The target is a peptidoglycan binding-like domain-containing protein from Thermoanaerobacterium, or possibly one domain of it: MTYPFTRTLTEGNTRQDVYRLQYALNAVGRYYLISSCHCKADGILGPETKNALMSFQAWDNITVDGIFGNISSDHLVKRYNAGPVAVWGEKPLDQVFQS

The starting binder is a nanobody of 126 residues: EVQLVESGGGLVQPGGSLRLSCAASGRTISSLIMAWYRQAPGKGRELVAGINTDGEHEYADSVKGRFTISRDNAKNTLYLQMNSLRPEDTAVYYCAAIELGPQGGRWPYPKDQEYWGQGTLVTVSS

This is the structural model for those sequences.
Amino acid sequence: MTYPFTRTLTEGNTRQDVYRLQYALNAVGRYYLISSCHCKADGILGPETKNALMSFQAWDNITVDGIFGNISSDHLVKRYNAGPVAVWGEKPLDQVFQS
Amino acid sequence: EVQLVESGGGLVQPGGSLRLSCAASGRTISSLIMAWYRQAPGKGRELVAGINTDGEHEYADSVKGRFTISRDNAKNTLYLQMNSLRPEDTAVYYCAAIELGPQGGRWPYPKDQEYWGQGTLVTVSS
């Protein structure tokens, strides 16, 4: 089983896992119609991505700290699988790469 | 259990208008995330318009400015007003609702419940 996130993500982080976070936030935000849960998927965890993450945290009733740790990761992966993957046929998150 | 029944589809000429209705039962629609989806022949299902529990709307770019989603809580009914219809709007239109399980909880989550209507056909043709 390939889990799509292996480290805590915070403002300033870059790389493919930040892109995956952004991709998942956008997909989940659109599927569940979460206000302000959208960001540019550029692989850079800046203020816009932090705001989208905090909107998701507030919506799913977890600590709103803008820090993508184990609890936030667990919530987001499950929401992504339950809606975007299960209903829209979106690709598994571990198969998402910035092109 | 939520049941959704669509109506209002039919044949219409380009430039025409239709209003789709989705009558819901089992829950008040104000407690549900609701949306219209459509599926054209040979294509996947796409989101057309959605409305969240706070009443905020979202539209696909292809319908923005032409379609309006709304709800009437007293009639427990979701609507899609479709104006300036084009042949590419031809599709089966589905009403969908999401009833969320408990949020902010610990794993395991109760599964969200998704409900779909049977669909109503909209044909835009001369």

The site is largely helical. It includes the target's aromatic Tyr31, Tyr32, Trp59 and Trp88, a loop from Leu33 to Ser36, and the basic Arg30, Lys78 and Arg79. The nanobody meets it with its three binding loops, CDR1 to CDR3, and some framework residues. Numbering runs sequentially along each chain and follows no antibody scheme. All structures and binding effects here are computed, so experiments might show something different.

Problem: What happens when the binder's Ile33 changes to Phe and Trp107 to Gln?

Solution: Predicted binding is reduced. Ile33 in CDR1 rests against the target's Tyr32 and Leu33, and Trp107 in CDR3 against its Lys78. Phe may crowd the first patch, or Gln cover the second poorly, but the candidate cannot be placed reliably and neither substitution can be singled out.

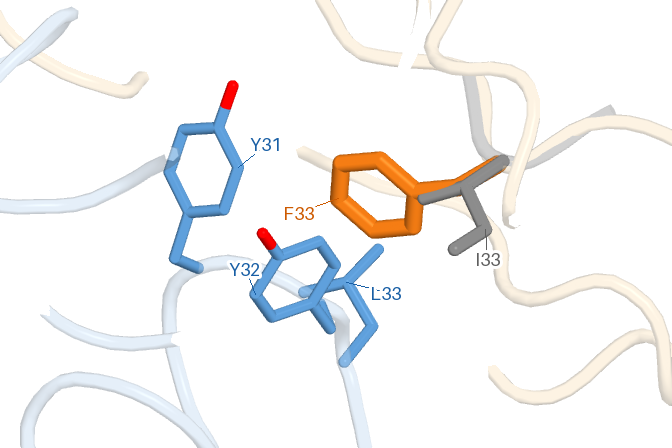
Ile33 to Phe, overlaid on the earlier pose, with the old side chain gray, the new one orange and target Tyr31, Tyr32 and Leu33 blue. The close-ups each come from a single predicted structure, whose polar contacts are dashed; the discussion ignores those that don't recur across predictions.

Problem: How does the binder respond to Ile98 to Asn in CDR3?

Solution: The substitution is computed to be unfavorable. Ile98 lies against the target's Tyr31 and Tyr32. The new arrangement is uncertain, but a polar amide probably suits these rings less than a branched hydrocarbon does.

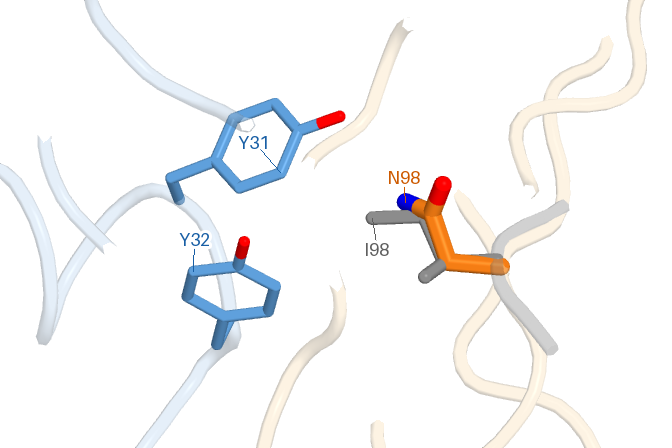
Ile98 to Asn, overlaid on the earlier pose beside target Tyr31 and Tyr32.

Problem: What does Asn52 to His do in CDR2?

Solution: It is predicted to diminish binding. Asn52 touches the target's Leu33 and hydrogen-bonds to its backbone. A ring may not reproduce that geometry, though there is no dependable pose to confirm this.

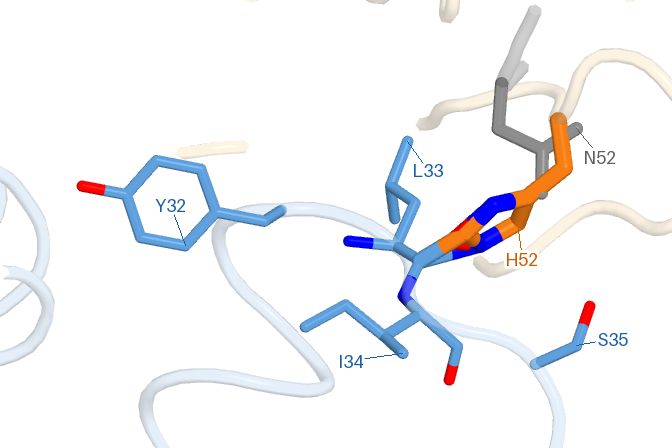
Asn52 to His near target Tyr32, Leu33, Ile34 and Ser35.

Problem: What does the binder make of Ile33 to Val paired with Leu100 to Glu?

Solution: The predicted effect is negative. Ile33 contacts the target's Tyr32 and Leu33, and Leu100 in CDR3 contacts its Tyr32 and Trp59. The shorter Val may leave a gap, and Glu may bring a poorly tolerated charge against the aromatic rings. The candidate's position is uncertain, and the two effects cannot be separated.

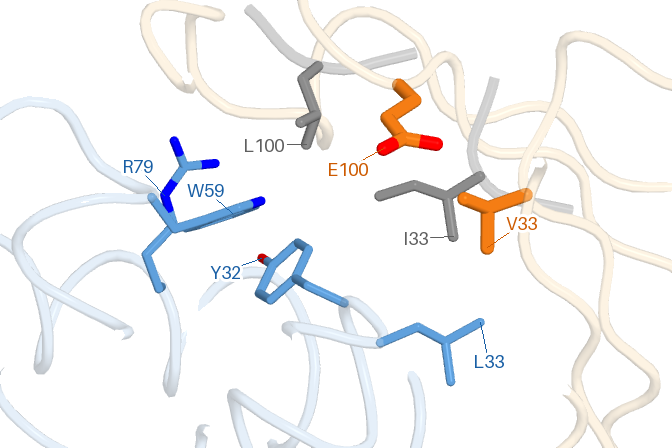
Ile33 to Val and Leu100 to Glu near target Tyr32, Leu33, Trp59 and Arg79.

Problem: And His57 to Ile, in CDR2?

Solution: Predicted binding is improved, making this the best design so far. Neither side chain keeps a steady contact with the target, so the contacts do not explain the gain. Ile57 is carried forward.

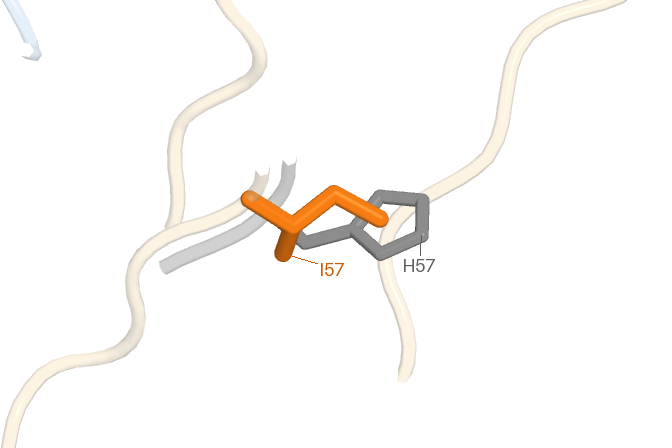
His57 to Ile, with no target residue close enough to be drawn.

Problem: What follows from Glu58 to Asp together with Asp112 to Ser?

Solution: The predicted effect is strongly negative. The binder's Glu58 forms a salt bridge with target Arg30, while its Asp112 pairs with target Arg79 and hydrogen-bonds to Tyr32. Shortening one acid and removing the other could disrupt both pairings, although the resulting geometry is unresolved.

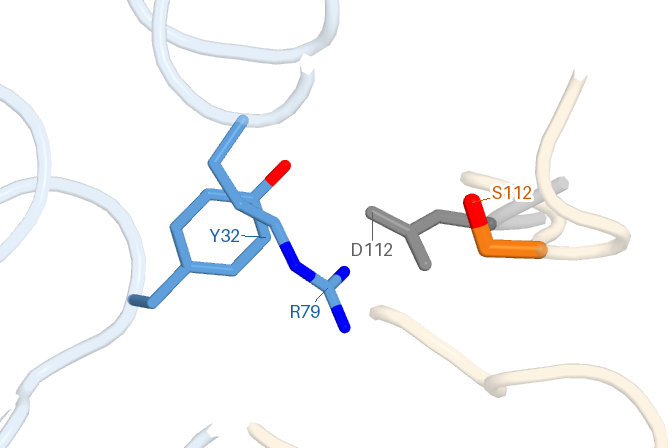
Asp112 to Ser, overlaid on the earlier pose beside target Tyr32 and Arg79.

Problem: How does Glu58 to Ala, in CDR2, fare alone?

Solution: Predicted binding is greatly reduced. Ala cannot pair with the target's Arg30, and no convincing pose emerges. The long acidic side chain appears important to this version of the interface.

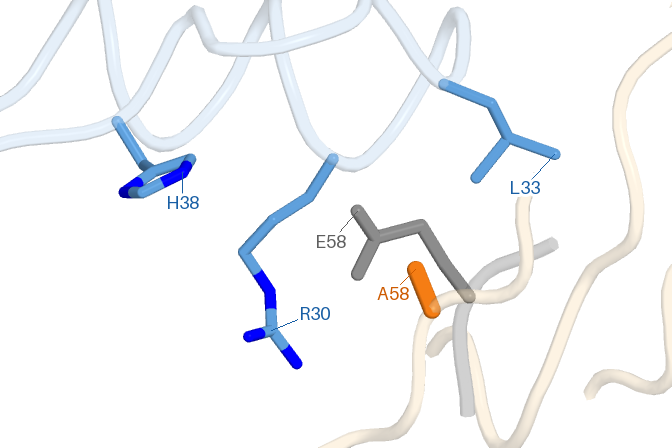
Glu58 to Ala near target Arg30, Leu33 and His38.

Problem: What if the binder's Asn52 changes to Gly?

Solution: This is computed to be unfavorable. Gly lacks the amide that bonds to the backbone of target Leu33, and it may also loosen CDR2. Its placement is uncertain, but setbacks with both His and Gly suggest that Asn offers a specific fit.

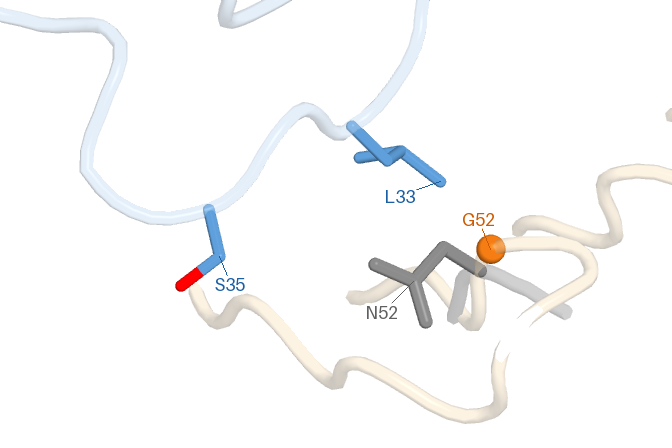
Asn52 to Gly near target Leu33 and Ser35.

Problem: What is the effect of Asp112 to Phe in CDR3?

Solution: It is predicted to diminish binding sharply, leaving no trustworthy pose. Phe can replace neither the salt bridge to target Arg79 nor the side-chain hydrogen bonding available near Tyr32. Lost polar contacts and added bulk are both plausible causes.

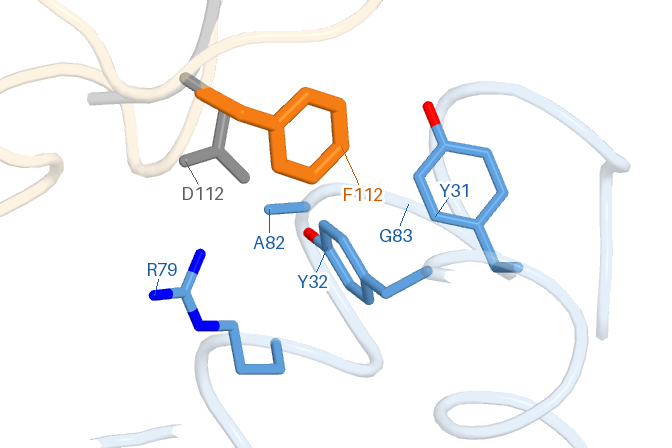
Asp112 to Phe, overlaid on the earlier pose among target Tyr31, Tyr32, Arg79 and Ala82.

Problem: How do Gln103 to Leu and Pro110 to Tyr, both in CDR3, work together?

Solution: The modelled interface improves, and both are kept. Gln103 hydrogen-bonds to the backbone of target Trp59, whereas Leu103 lies against target His75, Lys78 and Arg79, bonding to Lys78 through its own backbone. Tyr110 also reaches Lys78, where Pro has no lasting contact. Elsewhere, binder Asp54 meets target Trp59 and binder Lys111 meets target Val87. The hydrocarbon stems of Lys and Arg can accept nonpolar partners, which may explain the pair's benefit.

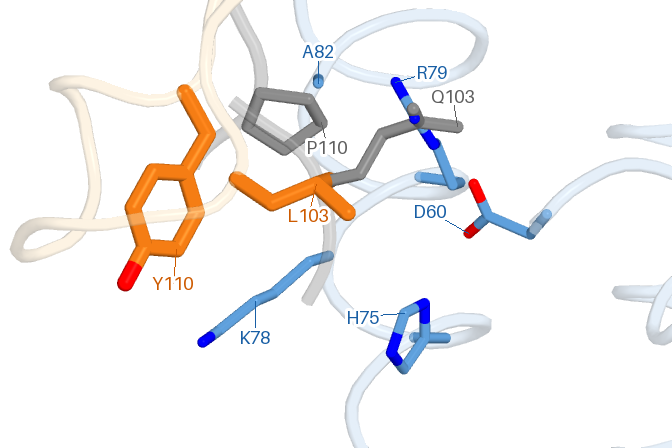
Gln103 to Leu and Pro110 to Tyr near target His75, Lys78 and Arg79, with the old binder overlaid on the new pose.

Problem: What comes of combining Asn52 to Ile, Asp54 to Tyr and Trp107 to Leu?

Solution: The combination is computed to be highly unfavorable. In the best design so far, these binder residues touch target Leu33, Trp59 and Asn81, respectively. Losing the Asn52 hydrogen bond may contribute, but three substitutions and an unsettled pose leave the cause open.

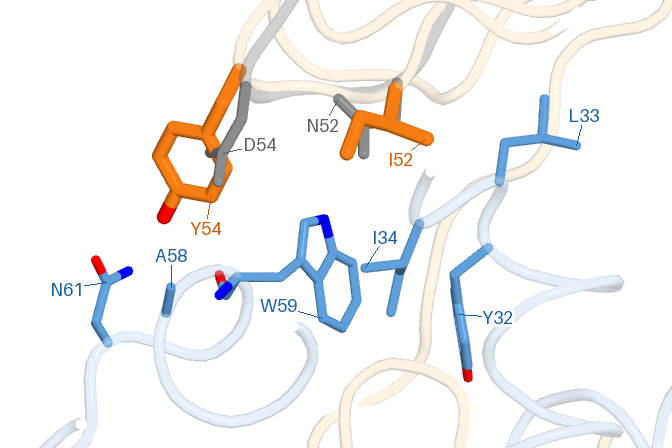
Asn52 to Ile and Asp54 to Tyr, overlaid on the earlier pose near target Leu33 and Trp59.

Problem: What about Asn52 to Tyr with Glu114 to Tyr?

Solution: Predicted binding is much reduced. Binder Asn52 holds the backbone of target Leu33, while Glu114 in CDR3 touches target Val87 and hydrogen-bonds to Trp88. Large rings could disturb either spot, though where they would settle is unclear.

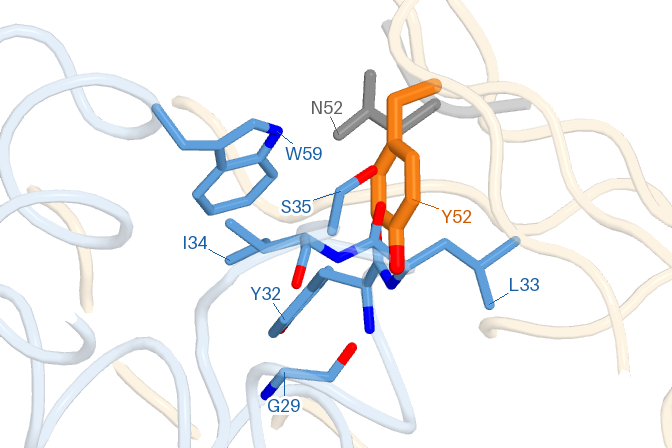
Asn52 to Tyr, overlaid on the earlier pose near target Tyr32, Leu33 and Trp59.

Problem: How does a candidate with Ile33 to Leu, Gly50 to Arg and Glu58 to Thr compare?

Solution: The predicted effect is markedly negative, with no reliable pose. Binder Ile33 sits against target Tyr32 and Leu33. Gly50 and Glu58 only graze that leucine, Glu58 having already lost its salt bridge. A bulky, charged Arg might crowd this patch, but its effect is not isolated.

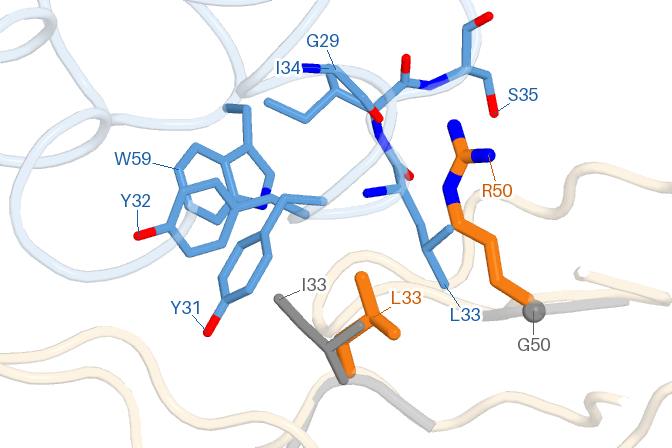
Ile33 to Leu and Gly50 to Arg, overlaid on the earlier pose near target Tyr32 and Leu33.

Problem: What happens with Tyr110 back to Pro, plus Glu114 to His?

Solution: The modelled interface deteriorates substantially. Pro110 gives up target Lys78 and merely brushes Ala82. His114 still touches target Val87 but loses the hydrogen bond to Trp88. CDR2 contacts shift too, with Asp54 leaving target Trp59 and Glu58 replacing Glu56 at target Ser35, so the cost may be spread across the interface.

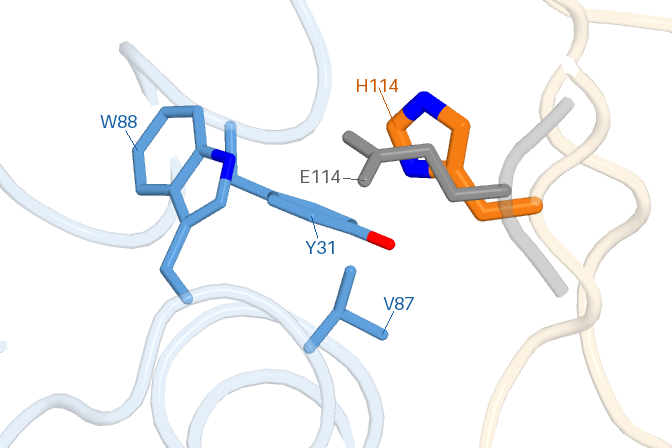
Glu114 to His near target Tyr31, Val87 and Trp88.

Problem: Where do Ile33 to Glu and Glu114 to Val lead?

Solution: They are predicted to diminish binding severely. The first puts a charge where the binder meets target Tyr32 and Leu33, and the second removes the acid that bonds to target Trp88. Either could be costly, but the new contacts cannot be established.

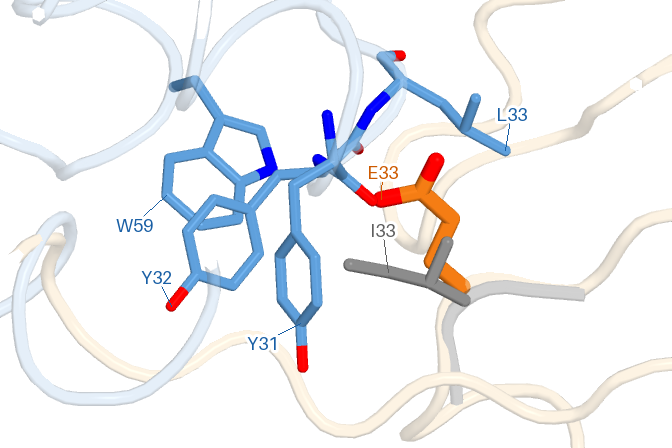
Ile33 to Glu, overlaid on the earlier pose near target Tyr31, Tyr32, Leu33 and Trp59.

Problem: What does the binder's Trp107 to Gly do by itself?

Solution: Predicted binding is essentially unchanged, and the substitution is not adopted. The ring's contact with target Asn81 disappears, as does that between binder Tyr110 and target Lys78. Both therefore seem dispensable here.

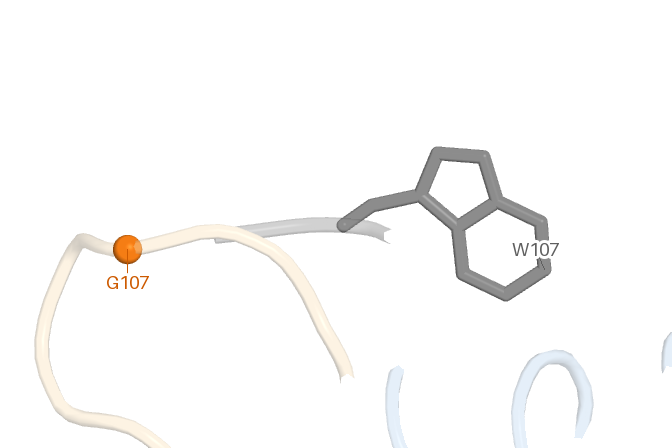
Trp107 to Gly, with the old binder overlaid on the new pose.

Problem: How do Glu56 to Ser, Leu103 to Gly and Tyr110 to Leu fare together?

Solution: They are computed to be very unfavorable. Ser56 lets go of target Ser35, Gly103 loses target His75, Lys78 and Arg79, and Leu110 only skims target Ala82. Binder Asn52 and Glu58 gain hydrogen bonds, but other contacts vanish, including the bond from Asp112 to target Tyr31. Removing the Leu103 side chain plausibly accounts for part of the loss.

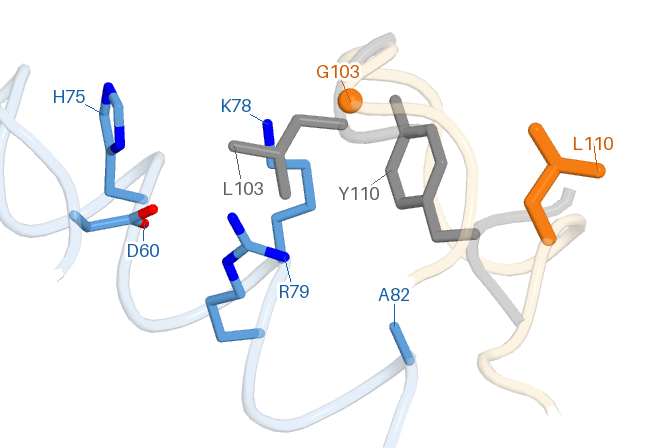
Leu103 to Gly and Tyr110 to Leu near target His75, Lys78, Arg79 and Ala82.

Problem: What results from Asp54 to Gly, Trp107 to Gly and Gln113 to Lys?

Solution: The trio is predicted to boost binding and is kept. Gly54 and Gly107 make only glancing contact with target Trp59 and Lys78, respectively, and position 113 has no steady partner before or after. Binder Tyr110 leaves Lys78, but the Gly105 backbone bonds to it, while Glu56 gains target Ile34 and Tyr109 gains target Asn81. The glycines may let the loops settle differently. Since Gly107 alone is neutral, the gain probably needs at least one of the other substitutions.

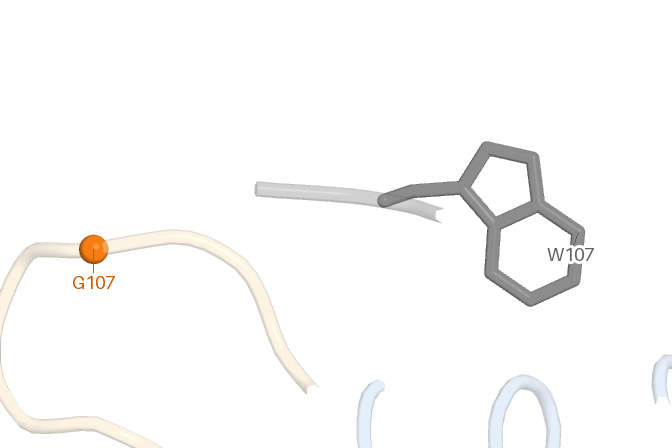
Trp107 to Gly, shown with the previous binder laid onto this candidate's pose.

The best design overall carries Gly54, Ile57, Leu103, Gly107, Tyr110 and Lys113. Its predicted binding is greatly improved over the start, and its interface is modelled with moderate confidence: EVQLVESGGGLVQPGGSLRLSCAASGRTISSLIMAWYRQAPGKGRELVAGINTGGEIEYADSVKGRFTISRDNAKNTLYLQMNSLRPEDTAVYYCAAIELGPLGGRGPYYKDKEYWGQGTLVTVSS

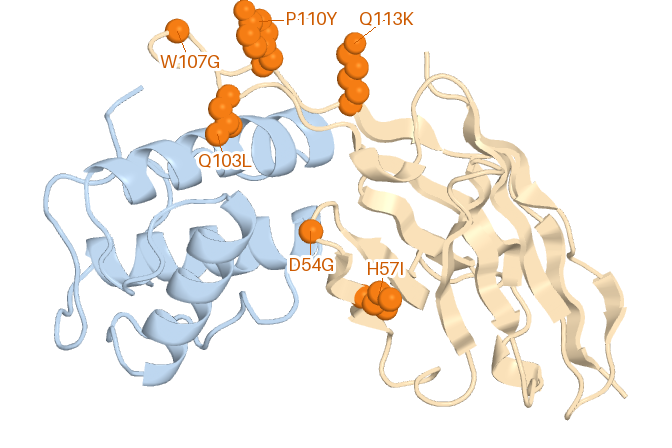
The whole complex, with the target pale blue, the binder pale orange and side chains that differ from the start as orange spheres.

For this target, the predictions favor aliphatic binder residues, Ile33, Ile98 and Leu100, against the patch formed by target Tyr31, Tyr32, Leu33 and Trp59. Along the target's helix from His75 to Ala82, they favor packing by the binder's Leu103 and Tyr109. The preferred polar anchors are a compact amide at Asn52 for the backbone of target Leu33, an acid at Asp112 for target Tyr31 and Tyr32, and probably an acid at Glu114 for target Trp88. Glu58 seems worth retaining, although its salt bridge is absent from the final model, while positions 54 and 107 can do without side chains.

The predictions disfavor polar groups in the nonpolar patch and the removal or enlargement of the polar anchors. That evidence is clearest at binder positions 52, 58, 98 and 112, where single substitutions reduce predicted binding. Preferences at 33, 100, 103 and 114 rest on combined substitutions and are less certain.